User: The target is a STAS/SEC14 domain-containing protein, or one domain of it: MNNENPRIEWSQISGKECLRFIFGERLTVKEAEVAISEWRKAFQSRIDKSIILIWDCNKMKGYDSDARVKWTEALKEMKSQIDSIWLISESQIIRMGASVMGFFTSLEIKAISSEAEIAV

The starting binder is a nanobody: QVQLVESGGGLVQAGGSLRLSCAASRRISRKNVIAWFRQAPGKEREFVAKILWGIALITYGDSVKGRFTISRDNAEYLVYLQMDSLKPEDTAVYYCAATLGGSYSNDPEDYDYWGQGTQVTVSS

This is the structural model for those sequences.
Amino acid sequence: MNNENPRIEWSQISGKECLRFIFGERLTVKEAEVAISEWRKAFQSRIDKSIILIWDCNKMKGYDSDARVKWTEALKEMKSQIDSIWLISESQIIRMGASVMGFFTSLEIKAISSEAEIAV
Amino acid sequence: QVQLVESGGGLVQAGGSLRLSCAASRRISRKNVIAWFRQAPGKEREFVAKILWGIALITYGDSVKGRFTISRDNAEYLVYLQMDSLKPEDTAVYYCAATLGGSYSNDPEDYDYWGQGTQVTVSS
């Protein structure tokens, strides 16, 4: 039984470092705060590198409004170290939410239905 | 149906290296995920490494990161696990597994096809 949401892990594509977030069904504000702290530490361990973000949202059905706000603030905080952002979901609703967040952060969040569609 | 056949297991001293291979009986498509799991006696299967075939997205389990390397031969539909700096706690039966549904998962229950396993024994 895994109580962490999201689970965060390092991965790579062709030698480029990726930080993967595997979200459960609902992201609470407390879960977002913990995940952002882990995300910040991961980026600090690679201070001179740009990191690809992969958000696996296939199980996601919702999130607290405050969690989304904190996530958006974290994106702005760490923007200079982000290479690209890929959101994975078969849900059109979840993918539409990513477009809205991208607009407000001035970051392109590439919402796709499968990891196999990532292009680097 | 896919058949997976592991090879390359054996006995090695601590600090040594082994290379495992996994051969698939047919073409592996770009959405397929191939993974290595291991199972020590009395324990549940543990995720070791996985690769998403098409783009070579790779993830390692925490206990093996930095010591093990997964790779593929795209033309021959082979997946390798290079195991360096082996420790006695790496002793296990190693399994190659595949999911054809595109789930990029560490969970053994998400994998549709499994090989027979190959024994790796690391002595002190």
């Amino acid at each position: 039984m895994n109580n962490e949401n999201p689970r965060i892990e390092w991965s790579q594509i062709s030698g480029k470092e990726c930080l993967r977030f595997i979200f459960g069904e609902r992201l609470t504000v407390k879960e977002a705060e913990v995940a952002i702290s882990e995300w910040r530490k991961a980026f600090q361990s690679r201070i001179d590198k740009s990191i690809i973000l992969i958000w696996d949202c296939n199980k996601m059905k919702g999130y607290d409004s405050d969690a989304r706000v904190k996530w958006t603030e974290a994106l702005k905080e760490m923007k200079s170290q982000i290479d690209s952002i890929w959101l994975i979901s078969e849900s059109q609703i979840i993918r539409m939410g990513a477009s809205v967040m991208g607009f407000f952060t001035s970051l392109e969040i590439k919402a796709i239905s499968s990891e196999a569609e990532i292009a680097v | 149906q896919v058949q997976l056949v592991e090879s390359g297991g054996g006995l090695v001293q601590a600090g040594g290296s082994l290379r495992l291979s996994c051969a698939a009986s047919r073409r592996i498509s770009r959405k397929n995920v191939i993974a290595w799991f291991r199972q020590a006696p009395g324990k549940e299967r543990e995720f070791v490494a996985k690769i998403l075939w098409g783009i070579a997205l790779i993830t390692y389990g925490d206990s093996v990161k930095g010591r093990f390397t997964i790779s593929r031969d795209n033309a021959e539909y082979l997946v390798y696990l290079q195991m360096d700096s082996l420790k006695p706690e790496d002793t296990a039966v190693y399994y190659c597994a595949a999911t054809l549904g595109g789930s990029y998962s560490n969970d053994p229950e998400d994998y549709d096809y499994w090989g027979q396993g190959t024994q790796v024994t690391v002595s002190s």

Where does it sit?

Reply: It lies against target strands bearing E9, S11, Q12, I13 and R20, beside helical E115 and A116, and makes contact mainly through CDR2 and CDR3. Numbering is sequential along each chain, not an antibody scheme. All structures and binding outcomes here are computed, and none has been measured.

User: Should the I58T candidate be considered a downgrade from the start?

Reply: No, it is predicted to be a lateral move. This CDR2 residue hydrogen-bonds to target Q12 backbone to backbone, which threonine also does. Elsewhere, binder R30 gains a hydrogen bond to target A116's backbone, while binder L57 loses contact with target I54. The start remains the working design.

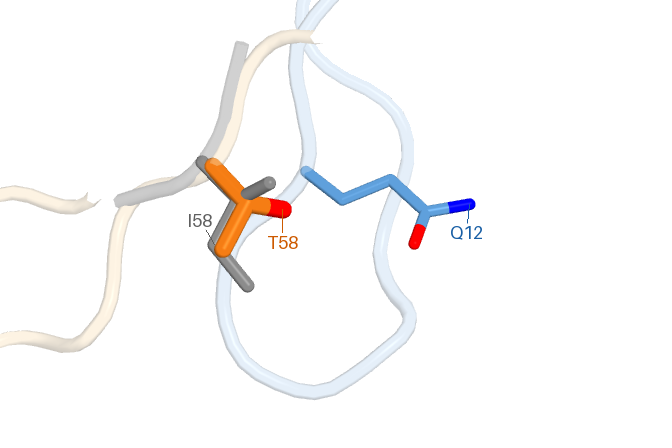
I58T beside Q12, with the old side chain gray, the new one orange and the target blue. Here and below, any dashes link polar atoms that lie close in one sampled model; a bond that most other predictions lack is treated as absent in the text.

User: Tell me plainly whether N106L helps or harms binding.

Reply: It harms predicted binding badly. The CDR3 asparagine hydrogen-bonds to target E9, and with leucine no reliable complex emerges. Leucine's side chain cannot make that bond, which may explain the loss.

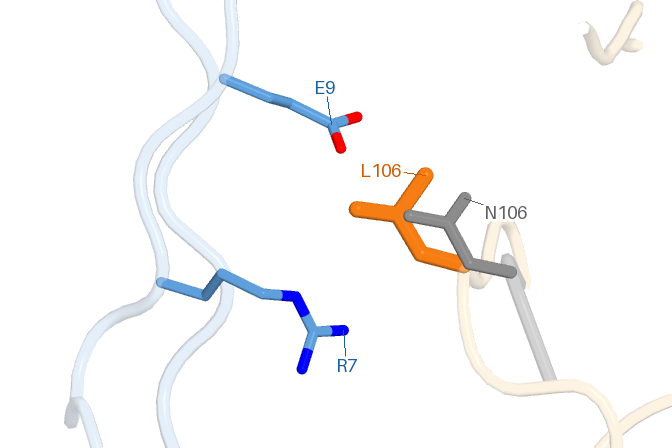
N106L with target R7 and E9.

User: Does Y104W compromise recognition of the target?

Reply: Yes, modelled recognition suffers severely. The CDR3 tyrosine rests against target R20, whereas the tryptophan version cannot be placed with confidence. The larger ring probably fits poorly.

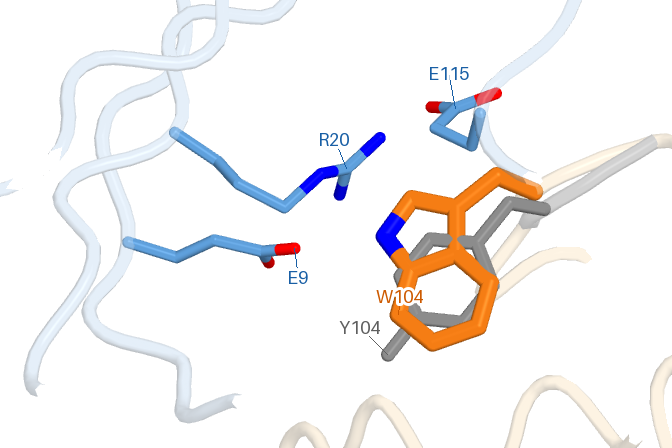
Y104W laid onto the earlier pose, with target E9, R20 and E115.

User: Is L57M a downgrade?

Reply: No, a predicted upgrade, and it enters the working design. In CDR2, leucine touches target I13, I54 and E115. Methionine keeps I13 and E115 and trades I54 for S11 and R20, suggesting that a flexible, unbranched chain follows the strand surface better.

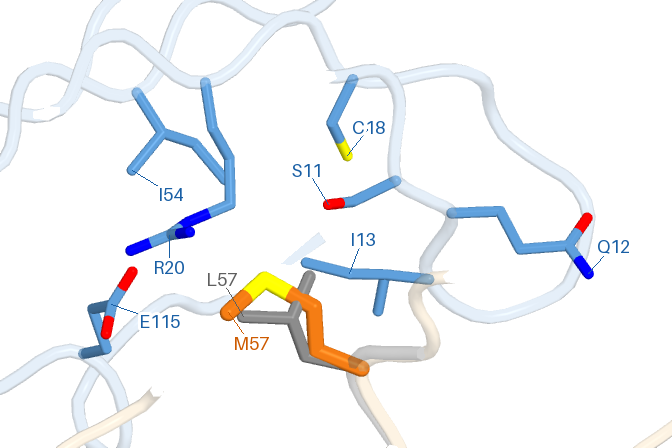
L57M among target S11, I13, R20, I54 and E115.

User: Does T59Q help or harm?

Reply: It does great harm to computed binding. The CDR2 threonine hydrogen-bonds to target S11, and glutamine leaves the binder without a convincing placement. Though also polar, it may be too long here.

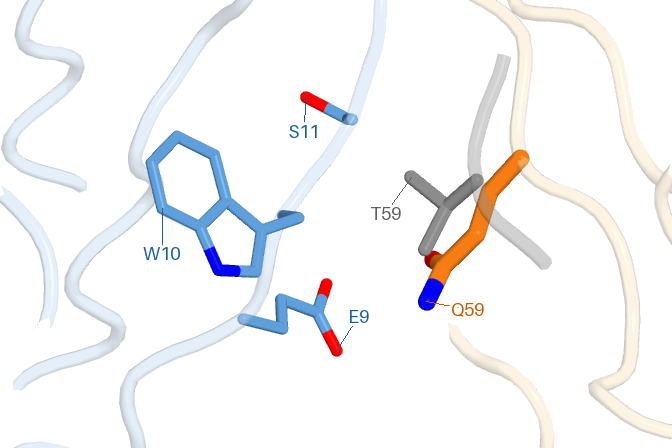
T59Q near target E9, W10 and S11.

User: Is recognition compromised by I55L?

Reply: Yes, heavily, according to the prediction. In the working design this CDR2 isoleucine lies against target I13, but leucine yields no dependable pose. Both are hydrophobic and equally large, so the branching probably matters.

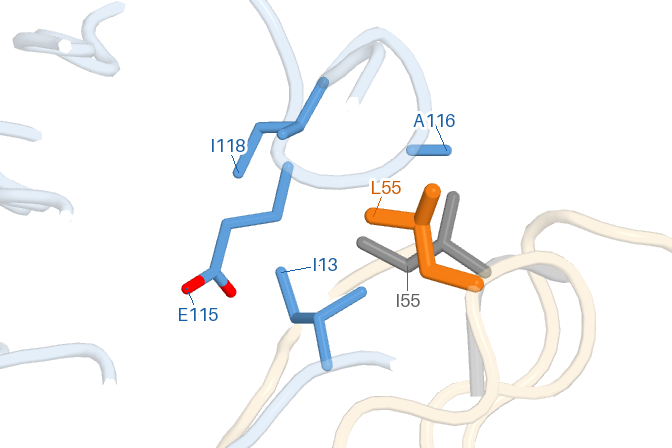
I55L with target I13, E115, A116 and I118.

User: Would R30I be a step down?

Reply: Yes, a predicted step down. Arginine and isoleucine both only graze target A116 from CDR1, so the contacts don't explain it.

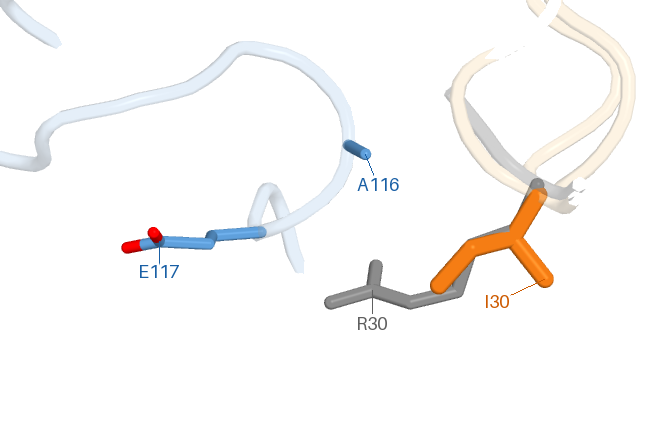
R30I beside target A116 and E117.

User: Plainly, does K31R help or harm?

Reply: Neither, really, in the model, so lysine stays. That CDR1 lysine just brushes target S114 and A116, while arginine hydrogen-bonds to S114 and forms a salt bridge with target E117. The cost of shedding water may cancel those gains.

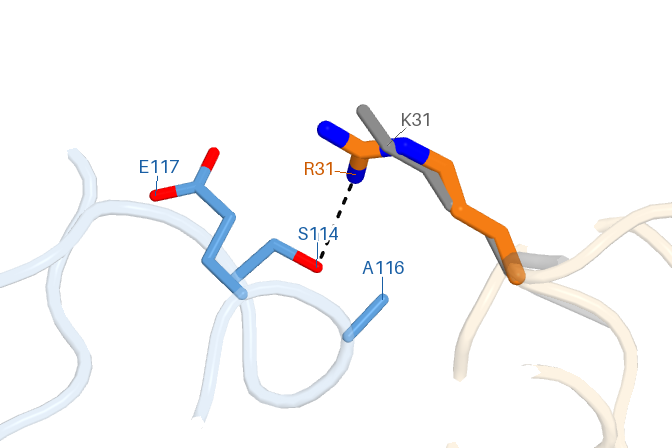
K31R with target S114, A116 and E117.

User: Does T59E compromise recognition?

Reply: Yes, predicted recognition falls sharply. Threonine's hydrogen bond to target S11 gives way to an uncertain placement. Glutamate might repel target E9, but neutral glutamine fares badly too, making size or shape the likelier cause.

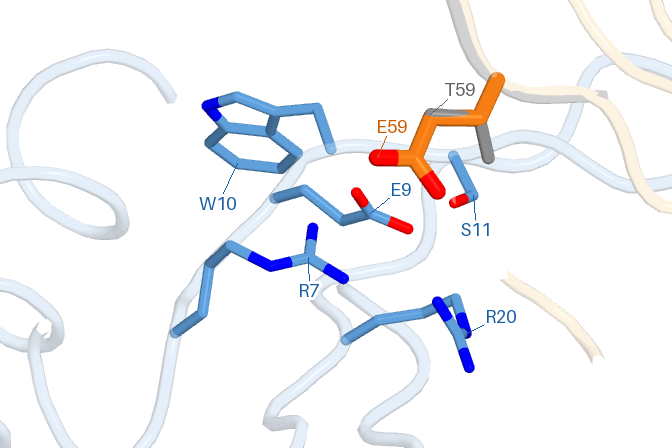
T59E laid onto the earlier pose, with target R7, E9, S11 and R20.

User: Should I34V count as a downgrade?

Reply: No, its computed standing is about the same, and isoleucine stays. Neither residue makes lasting contact with the target from this CDR1 position.

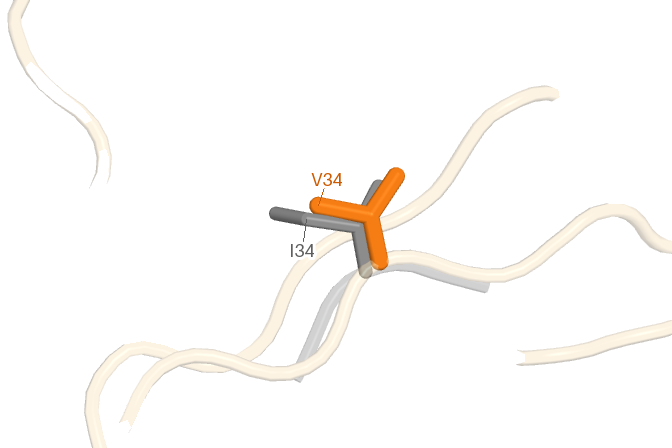
I34V, with no target residue close enough to draw.

User: Does R30W help binding or hurt it?

Reply: It is expected to hurt greatly. Arginine skims target A116, while tryptophan gives no trustworthy complex. A rigid, bulky ring may be hard to accommodate at this edge.

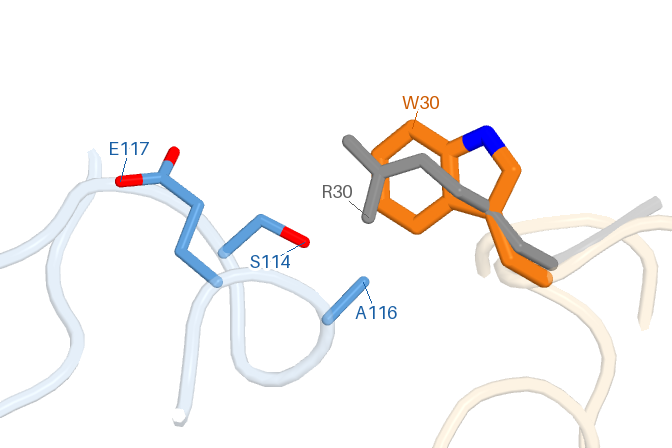
R30W near target S114, A116 and E117.

User: With M57 in place, does I58T compromise recognition?

Reply: No, predicted recognition improves, and the swap joins the working design. The backbone hydrogen bond to target Q12 persists, so the contacts offer no explanation. The same swap is neutral beside L57, suggesting that its value depends on its neighbour.

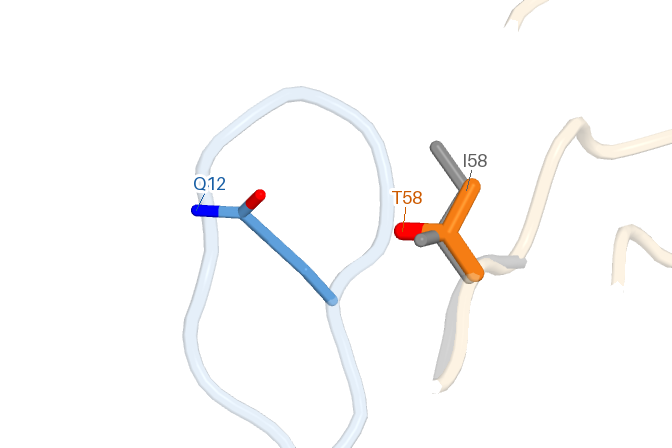
I58T opposite target Q12.

User: Is the S105Y candidate a downgrade?

Reply: No, a modelled upgrade, and it is carried forward. The CDR3 serine has no consistent target contact. Tyrosine reaches target I22, D56 and K59 and hydrogen-bonds to D56. A ring with a polar tip plausibly suits this mix of hydrophobic and charged residues.

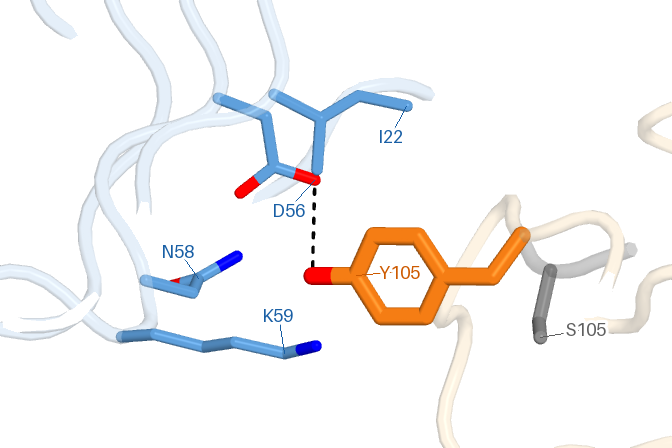
S105Y with target I22, D56, N58 and K59.

User: Next to Y105, does Y104W help or harm?

Reply: It again harms predicted binding severely. Y104 lies against target R20 and shares a backbone hydrogen bond with it, while tryptophan leaves the pose unresolved. The new neighbour apparently makes this position no more tolerant.

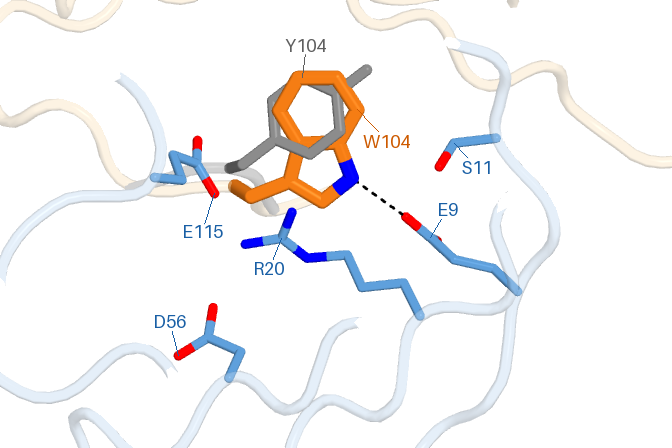
Y104W among target E9, S11, R20, D56 and E115.

User: Does R30S compromise recognition?

Reply: No, computed recognition improves, and the working design takes it. Arginine by now hydrogen-bonds to target A116's backbone, whereas serine hardly reaches that residue. In CDR3, however, S103 gains a hydrogen bond to target D56 and contact with target K59, which binder Y105 releases. Binder Y104 also gains a hydrogen bond to target E115. A small polar residue may let CDR3 settle in a way that isoleucine and tryptophan do not.

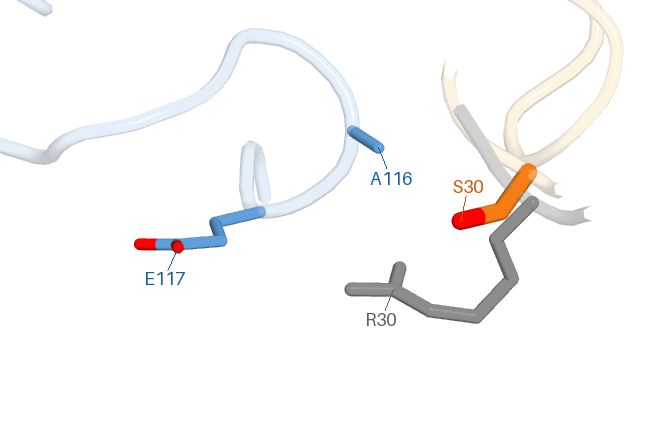
R30S beside target A116 and E117.

User: Would M57S be a downgrade?

Reply: Yes, a large predicted one. Methionine covers target S11, I13 and E115, and with serine no credible arrangement appears. Serine is probably too short and polar to fill that space.

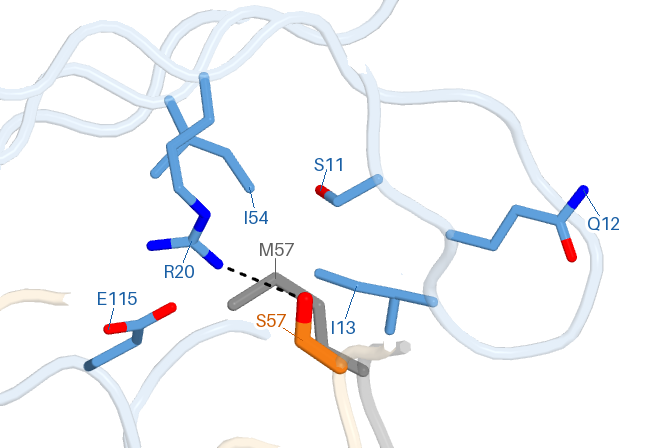
M57S among target S11, I13, R20 and E115.

User: Tell me whether T59F helps or harms.

Reply: It harms modelled binding greatly. Threonine now sits against target E9, and phenylalanine leaves the binder's position in doubt. Like glutamine and glutamate, it is larger, which points to limited room.

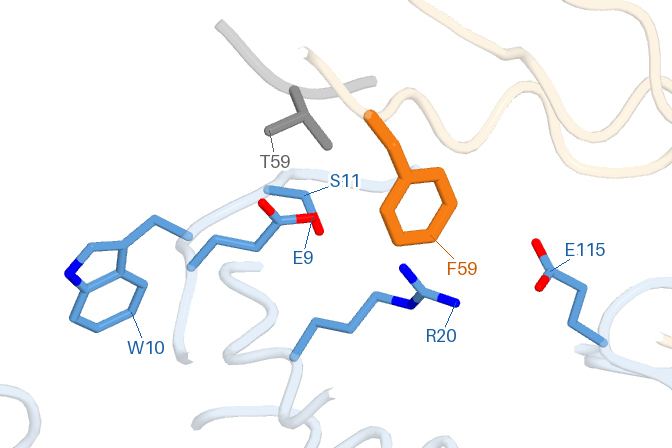
T59F near target E9, W10, S11 and R20.

User: Which design comes out best overall?

Reply: The one carrying R30S+L57M+I58T+S105Y: QVQLVESGGGLVQAGGSLRLSCAASRRISSKNVIAWFRQAPGKEREFVAKILWGIAMTTYGDSVKGRFTISRDNAEYLVYLQMDSLKPEDTAVYYCAATLGGSYYNDPEDYDYWGQGTQVTVSS

It is predicted to bind far better than the start, with a confidently modelled interface.

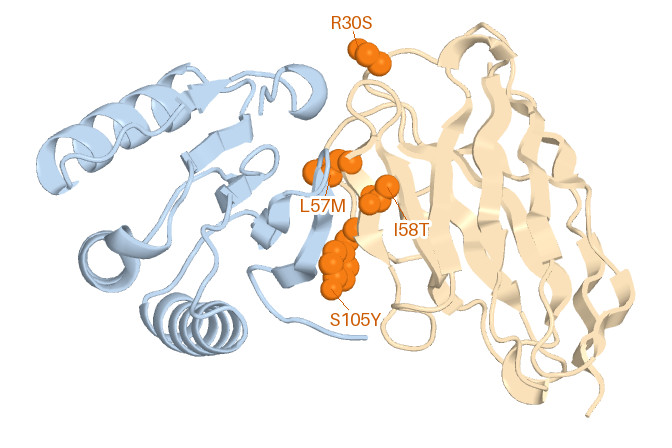
The final complex, target pale blue and binder pale orange, with the side chains of R30S+L57M+I58T+S105Y as orange spheres.

User: What does this target want from a binder?

Reply: The predictions favor a close-fitting CDR2 and a CDR3 that combines aromatic packing with hydrogen bonds.

In CDR2, that means branched I55 against target I13 and A116, long, flexible M57 across target S11, I13 and E115, and compact T59 against target E9. Position 58 pairs its backbone with target Q12, with threonine preferred once M57 is present. Binder L52 touches target E115, and binder K50 forms a salt bridge with target E9 despite lying near the like-charged target R20, though neither position is tested.

In CDR3, they favor Y104 against target R20 and E115, N106 hydrogen-bonding to target E9, and a second tyrosine at 105, which ends up against target R7, E9 and I22. Binder S103 and D107, also untested, add a hydrogen bond to target D56 and a salt bridge with target R7, respectively. In CDR1, small, polar serine does best of the residues tried at 30, while extra polar contacts from 31 bring no clear gain.

The predictions argue against larger residues at 59, leucine at 55 or 106, serine at 57, tryptophan at 104, and bulky hydrophobic residues at 30.